Target, the energy transducer TonB from an unclassified Rhodoferax (possibly a single domain of it): MSAKGTTLPSSQADYLSNPPPPYPPLSLRLNEQGKVVVRVLIGKDGLALDGNIAQSSGFDRLDRAALKAVMAWRYVPGTVDGQARDMWFDVPVHFKPPR

Starting binder, a nanobody of 121 residues: QVQLVESGGGLVQAGGSLRLSCAASGYIDDVVVMGWFRQAPGKEREGVAAMALYGGGTLYADSVKGRFTISRDKGKNTVYLQMDSLKPEDTATYYCAAREITIGEPEWKHWGQGTQVTVSS

Modelled complex:
Amino acid sequence: MSAKGTTLPSSQADYLSNPPPPYPPLSLRLNEQGKVVVRVLIGKDGLALDGNIAQSSGFDRLDRAALKAVMAWRYVPGTVDGQARDMWFDVPVHFKPPR
Amino acid sequence: QVQLVESGGGLVQAGGSLRLSCAASGYIDDVVVMGWFRQAPGKEREGVAAMALYGGGTLYADSVKGRFTISRDKGKNTVYLQMDSLKPEDTATYYCAAREITIGEPEWKHWGQGTQVTVSS
Repeated sequence: MSAKGTTLPSSQADYLSNPPPPYPPLSLRLNEQGKVVVRVLIGKDGLALDGNIAQSSGFDRLDRAALKAVMAWRYVPGTVDGQARDMWFDVPVHFKPPR
Repeated sequence: QVQLVESGGGLVQAGGSLRLSCAASGYIDDVVVMGWFRQAPGKEREGVAAMALYGGGTLYADSVKGRFTISRDKGKNTVYLQMDSLKPEDTATYYCAAREITIGEPEWKHWGQGTQVTVSS
């Protein structure tokens, strides 16, 4: 039985303006690609309070780009029983070169 | 490679104010969070306030909420702790700390030398 009343944060509401991380130019030239999972603490006001890399892409440049972008985003805060709470949330970011 | 230098500590009467500064230098591009910790004699070091540098979010220990304010100066890598309505129990050595991007568990790797704050009754 799942815990009713917990709502996770979201980065995806239409009114948020959360640009994707820019692809680092050197990473494009070197054909570095992959998935980064950034673990962020989302505050009750929808701002990131802390963050770290939960899953590395294997490339420092991609990991840094993902974390910096995700930390600057705006969020819908998570809730517990309808009350906004500081909450950890995992954000996947994919770097896939065009073509 | 990140160096942190605190200043602004001193002796103040209860109810007074102090402002601490922490100047960061070196390779700071990967610093994600800067914060303040304190340690009173015979006690464990505890977190006081922190600021996320890329989003600006702030976090405070319950014991200091409403009395302390963390801020940073744009264009310089200096973080401040404004301490108002000081109490004798705020007496401690205050440390600036910085945390850079990590894989896995966050770790506070960079620490200043500490600055003493003494609040007399």

Residues are numbered sequentially along each chain, not by an antibody scheme. The target site comprised helical residues (D60, D63, R64, L67, K68, M71 and A72), strand residues (L41, L49 to I53, and W88) and loop residues (K44, L47, A48 and S56). The starting nanobody met the helical surface with CDR1, reached L49, K68 and M71 with CDR2, and ran CDR3 alongside the strand. All structures and changes in binding described here were computed, and none was checked by experiment. Each mutant was made from, and compared with, the best design up to that point, termed the working design.

The mutant combining G55->D in CDR2 with P106->I in CDR3 underperformed severely in silico. G55 had grazed target L47, M71 and A72, and P106 had lain at the edge of target N52. The mutant could not be placed reliably on the target, and such faint original contacts did little to explain why.

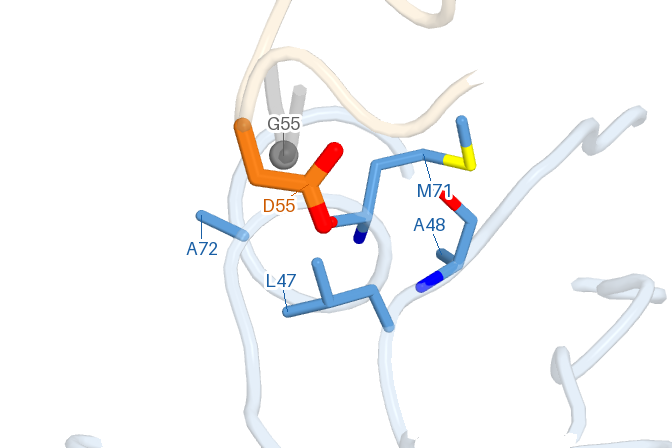
G55->D laid onto the earlier pose near target L47, A48, M71 and A72, with the old side chain gray, the new one orange and target residues blue. Only one of the repeated predictions is pictured each time, with dashes for its possible hydrogen bonds; only those that persist from model to model count as bonds in the text.

T102->V, in CDR3, underperformed in silico. Both residues formed the same backbone hydrogen bond with target I53, so the contacts did not account for the decline. Valine has nearly the shape of threonine, which suggested that the hydroxyl mattered, perhaps for solvation or loop conformation.

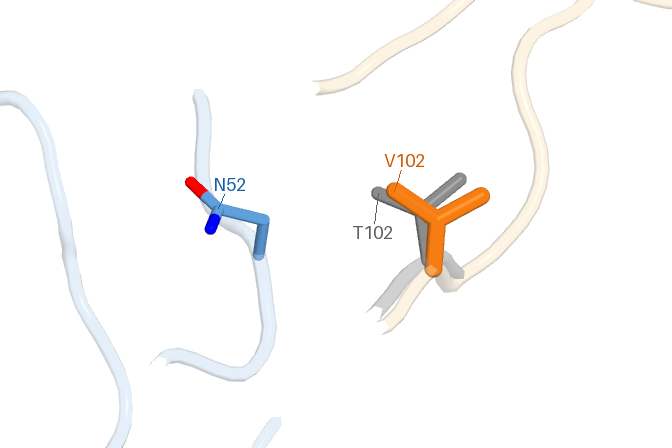
T102->V beside target N52.

Introducing A52->F and Y54->N together in CDR2 gave a mutant that underperformed by a wide margin in silico. Binder A52 had rested against target L49, and Y54 against K68 and M71, but the mutant had no dependable binding mode. Crowding by the phenylalanine and loss of the tyrosine ring were both plausible causes.

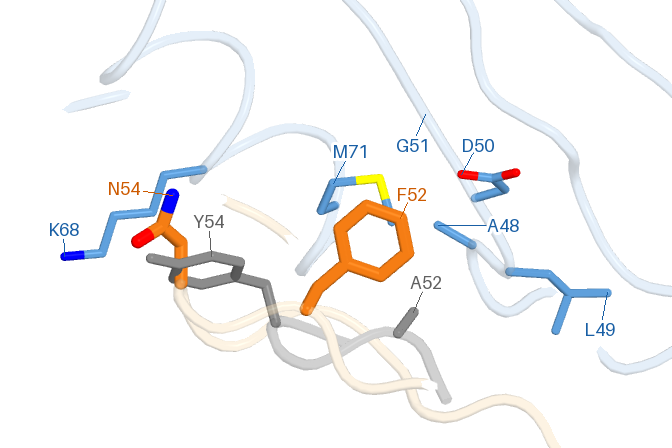
A52->F and Y54->N with target A48, L49, D50, G51, K68 and M71.

The CDR3 mutant carrying I103->A and G104->A also underperformed heavily in silico. Position 103 kept its contact with target I53 but no longer reached S56. G104 had made backbone hydrogen bonds to target N52 and I53, whereas alanine held no lasting contact. Glycine permits backbone angles that other residues disfavor, and these may have helped the loop follow the strand.

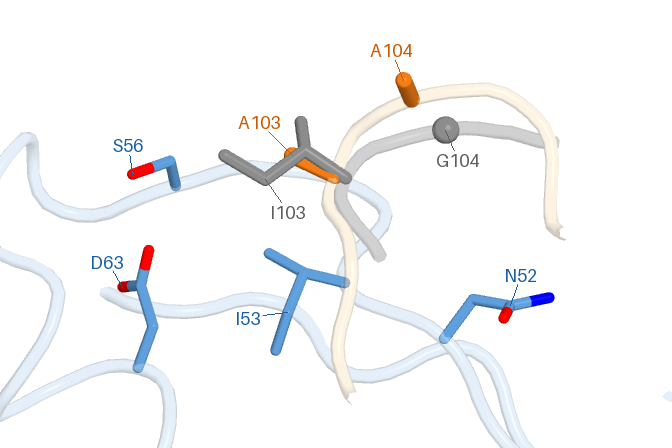
I103->A and G104->A with target N52, I53, S56 and D63.

Y54->L with G104->T underperformed drastically in silico. The pair removed the ring lying against target K68 and M71 and put a branched residue where glycine had bonded to the strand. No trustworthy complex emerged, and the two effects could not be separated.

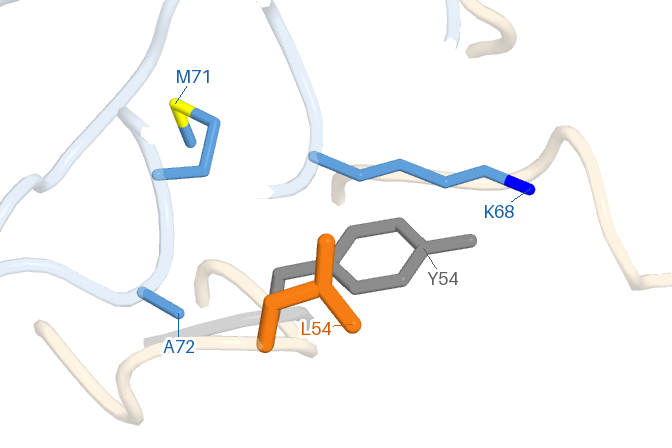
Y54->L near target K68, M71 and A72.

The single CDR2 mutation L59->Q outperformed the working design in silico and was carried forward. Glutamine lay against target L49 just as leucine had, so no new contact explained the gain. Its methylene groups may have preserved the packing while its amide better suited a partly exposed position.

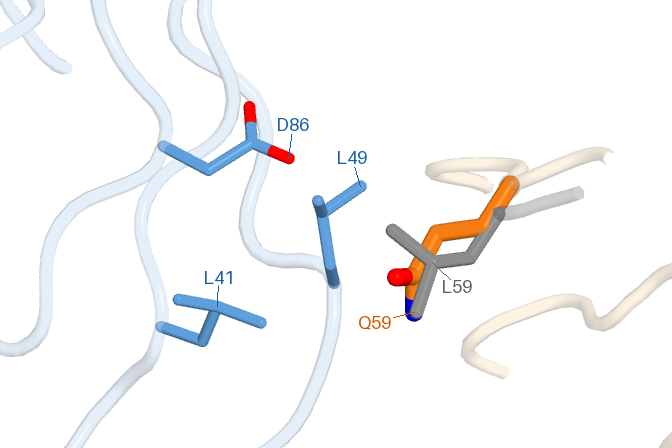
L59->Q with target L41, L49 and D86.

A mutant with Y54->R and G55->R underperformed badly in silico. The tyrosine had covered target K68 and M71, with the glycine just brushing the neighboring surface, and the position of the mutant could not be resolved. Two added positive charges near K68 may have been repelled, although losing the ring could have been enough.

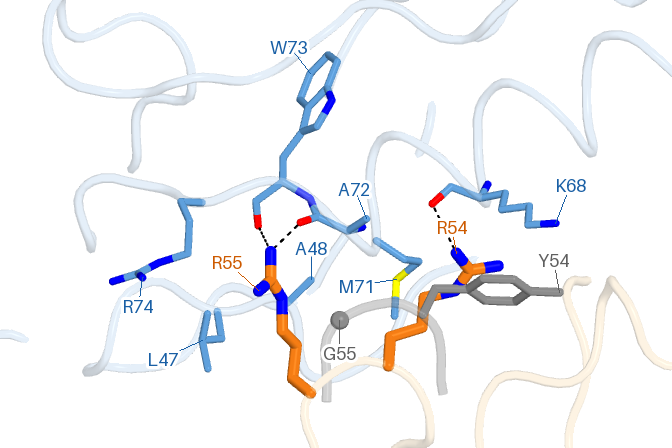
Y54->R and G55->R with target L47, A48, K68, M71, A72, W73 and R74.

G55->K alone performed on a par with the working design in silico and was not retained. In place of glycine's marginal contacts, the lysine formed a backbone hydrogen bond to target R74. Binder G57 also bonded to the backbone of target A48, and I103 touched target S56. Position 55 could thus accept a long, cationic side chain, but the extra contacts brought no predicted benefit.

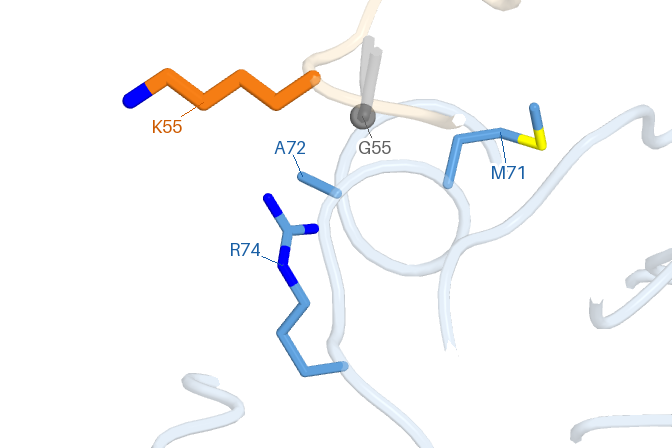
G55->K beside target M71, A72 and R74.

Pairing V32->F in CDR1 with G104->L produced a mutant that greatly underperformed in silico. Phenylalanine kept valine's contacts with target L67 and M71 and extended to D50 and G51. Leucine retained the backbone bonds of G104 and touched target A54. Binder I101 gained target I53, while V33 lost D50. The broader contacts did not explain the result, though strain from the added bulk was possible.

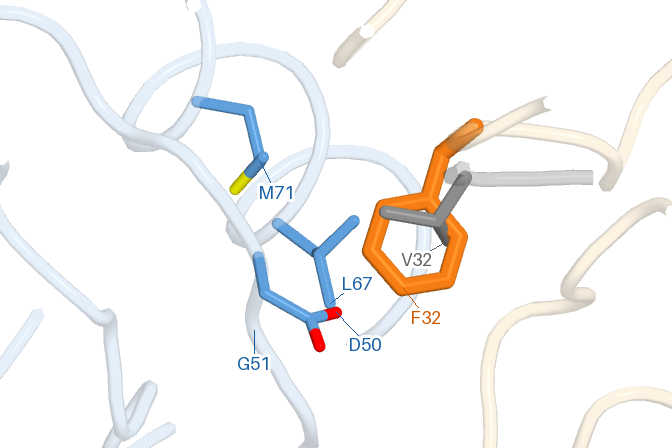
V32->F among target D50, G51, L67 and M71.

Together, V32->I and A52->N outperformed the working design in silico, and both were kept. Isoleucine met the same target residues, L67 and M71, with one more carbon. Where alanine had touched only L49, binder N52 fitted against target A48, L49 and M71 and hydrogen-bonded to the backbones of A48 and M71. A compact amide is well suited to satisfying exposed backbone groups, although neither mutation was tested alone.

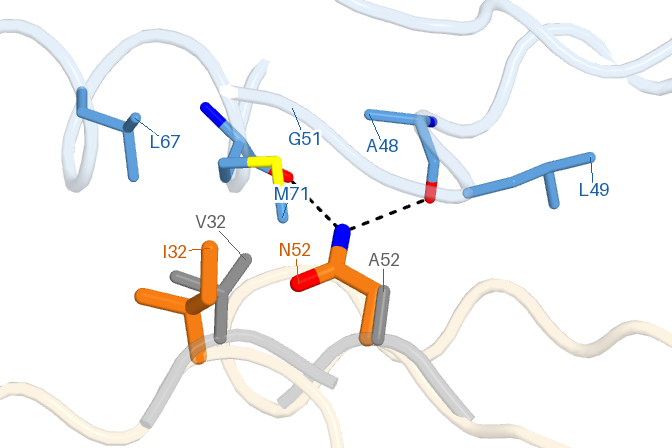
A52->N and V32->I with target A48, L49, G51, L67 and M71.

The CDR3 mutations R99->K and I103->Y jointly outperformed the working design in silico and were incorporated. Lysine preserved the salt bridge to target D50 and lay against that residue, but gave up arginine's hydrogen bond to the G51 backbone. Tyrosine extended the I53 contact of isoleucine to target S56 and D63 and formed hydrogen bonds with D60 and D63, so its ring and hydroxyl appeared to match a nonpolar patch with an acidic rim. Elsewhere, binder D30 and I101 engaged target K68, P106 reached D50, and G104 lost its bond to I53.

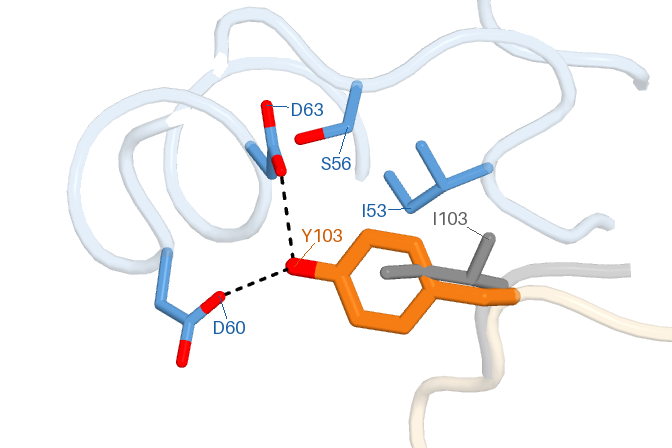
I103->Y with target I53, S56, D60 and D63.

The mutant bearing N52->W and I101->N underperformed sharply in silico. Binder N52 had bonded to the target backbone, and I101 had lain across target R64, L67 and K68. No credible binding mode remained. Tryptophan was probably too large for the space, and asparagine a poor substitute on a surface of leucine and long aliphatic stems.

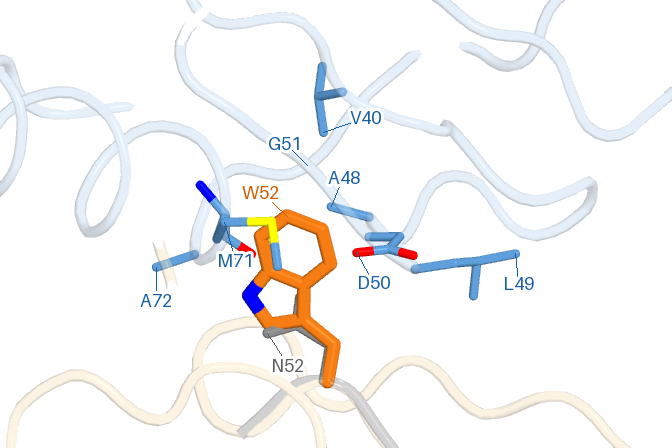
N52->W laid onto the earlier pose among target V40, A48, L49, D50, G51, M71 and A72.

I101->D combined with P106->G strongly underperformed in silico. Aspartate formed a salt bridge with target R64 but lost isoleucine's contacts with L67 and K68, and glycine did not maintain proline's contacts with target D50 and N52. Binder D30 drew against R64, while Y103 lost its packing with D63. The new ion pair apparently could not offset the reduced nonpolar contact or a more flexible loop.

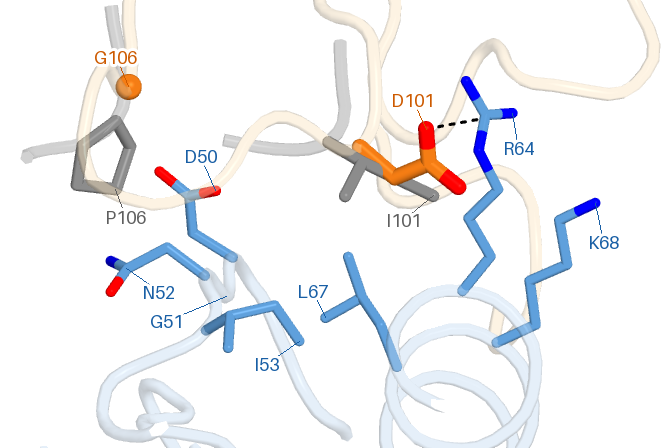
I101->D and P106->G with target D50, G51, N52, I53, R64, L67 and K68.

When N52->I accompanied P106->G, the mutant again underperformed severely in silico. Isoleucine touched target L49 and M71 but could not supply the amide's hydrogen bonds, and position 106 disengaged. Binder G57, Q59 and G104 gained bonds to the target backbone, whereas D30 lost its salt bridge to K68, I32 lost M71 and V33 lost D50. Since proline was replaced too, the decline could not be assigned to position 52 alone.

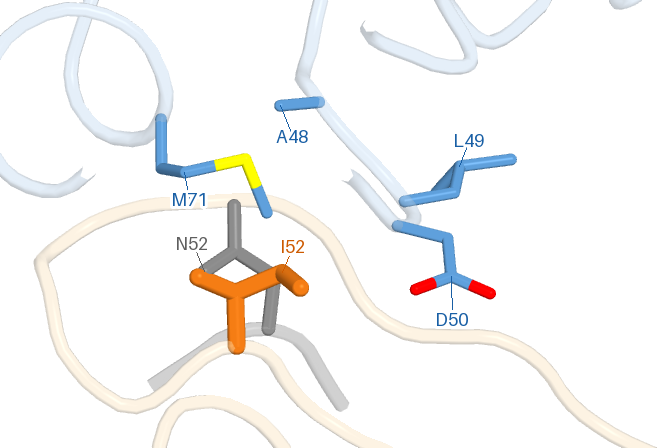
N52->I with target A48, L49, D50 and M71.

G56->Q with Q59->N, both in CDR2, roughly matched the working design in silico and was set aside. Glutamine at 56 turned a glancing contact with target L47 into a fuller one, while the shorter asparagine scarcely reached L49. Binder Y54 lost M71 and A72, and D30 lost its K68 salt bridge. Gains and losses may have canceled.

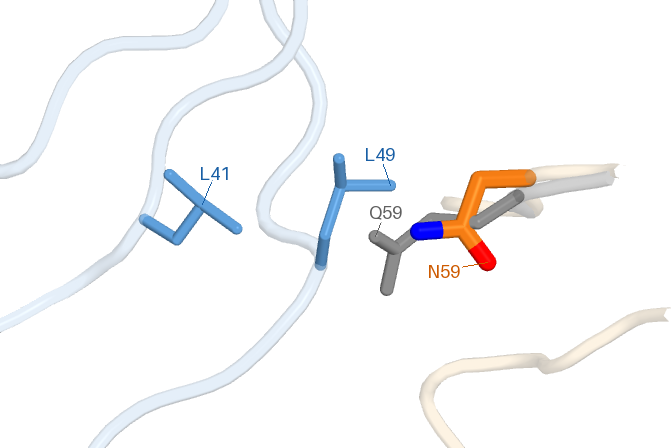
Q59->N near target L41 and L49.

The combination of G55->Q and G57->K underperformed by a large margin in silico. Both glycines had only skimmed the target. Glutamine now met target L47 and A72, and lysine met D45, L47 and L49, forming a salt bridge with D45. Binder D30 gained packing with R64, but binder N52 lost its packing with A48 and L49, and V33 lost D50. The peripheral contacts seemed to come at the expense of central ones.

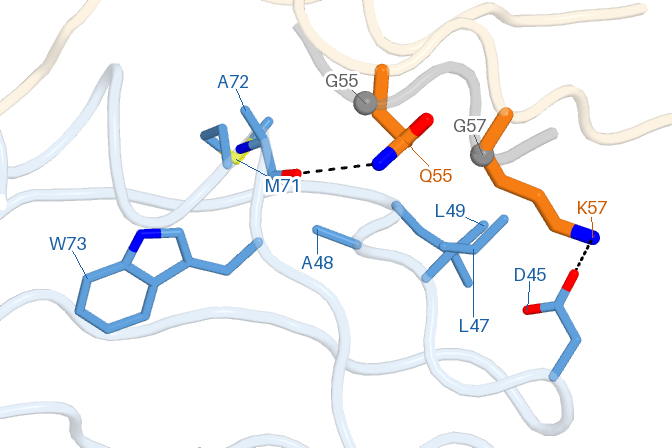
G57->K and G55->Q with target D45, L47, A48, L49, M71, A72 and W73.

With I32->T and N52->D, the mutant underperformed drastically in silico and could not be positioned with any certainty. Threonine offered less nonpolar surface to target L67 and M71. Aspartate resembles asparagine in shape but lacks its side-chain donor, so it may have set an unpaired charge against the backbone carbonyls of target A48 and M71.

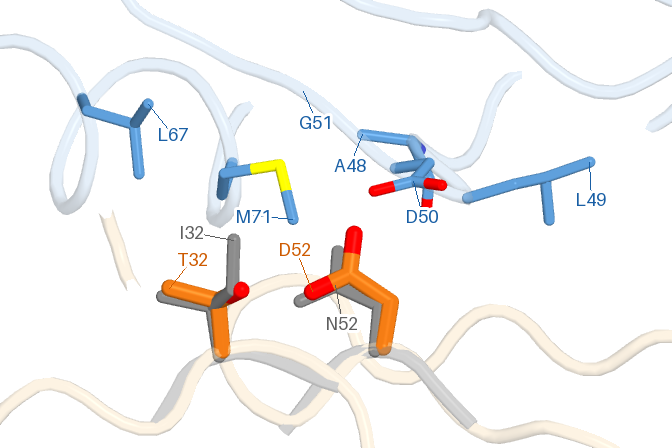
N52->D and I32->T laid onto the earlier pose with target A48, L49, D50, G51, L67 and M71.

The conservative pair I32->L and Y103->F underperformed in silico. Leucine still contacted target L67 and M71, and phenylalanine still covered I53, S56 and D63, but the hydrogen bonds to D60 and D63 disappeared. Binder G104 regained its bond to I53, and P106 lost D50. The missing hydroxyl was the most evident cause, although the altered branching at position 32 may have contributed.

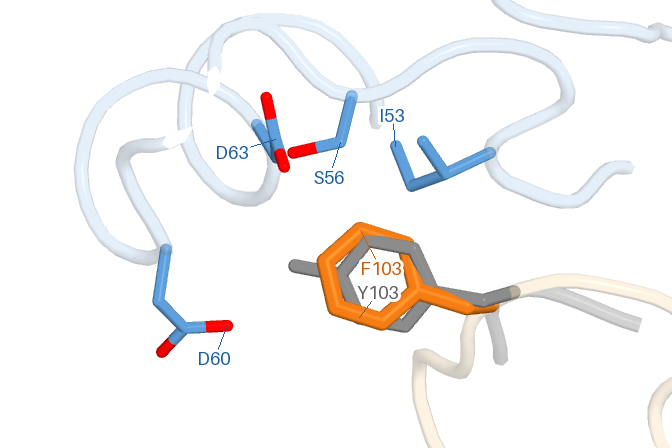
Y103->F with target I53, S56, D60 and D63.

The best design overall carried V32->I, A52->N, L59->Q, R99->K and I103->Y. It greatly outperformed the starting nanobody in silico, and its interface was modelled with confidence.

Final design: QVQLVESGGGLVQAGGSLRLSCAASGYIDDVIVMGWFRQAPGKEREGVAAMNLYGGGTQYADSVKGRFTISRDKGKNTVYLQMDSLKPEDTATYYCAAKEITYGEPEWKHWGQGTQVTVSS

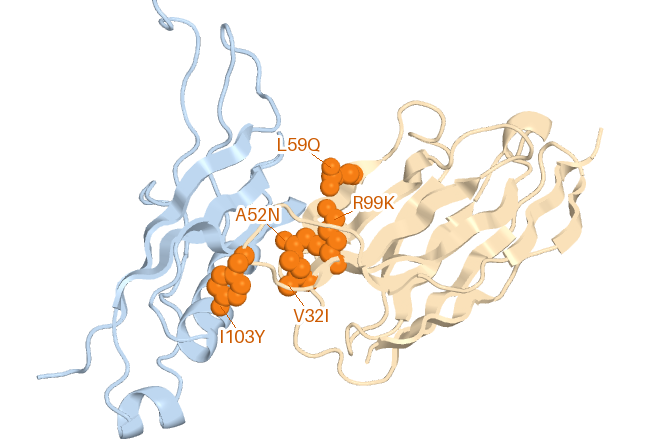
The final complex, with the target pale blue, the binder pale orange and the side chains that differ from the start shown as orange spheres.

The predictions favored a binder that covered target L67 and M71 with medium-sized aliphatic residues, I32 and I101, and laid the ring of Y54 across K68, M71 and A72. Around this core they favored closely matched polar groups: a small neutral amide at binder position 52 for the backbones of A48 and M71, glutamine at 59 beside L49, a positive charge at 99 for D50, and tyrosine at 103 for D60 and D63. Binder D30 paired with target R64 and K68, while T102, G104 and P106 held CDR3 along the strand. Framework K65 remained near the like charge of target K44, and no mutant tested that position.

The predictions disfavored valine at 102 and, always within double mutants, bulky, hydrophobic or acidic replacements for the amide at 52, polar residues at 32 or 101, and any replacement tried for Y54, G104 or P106. Longer side chains at binder positions 55 to 57 added contacts without any predicted gain in binding.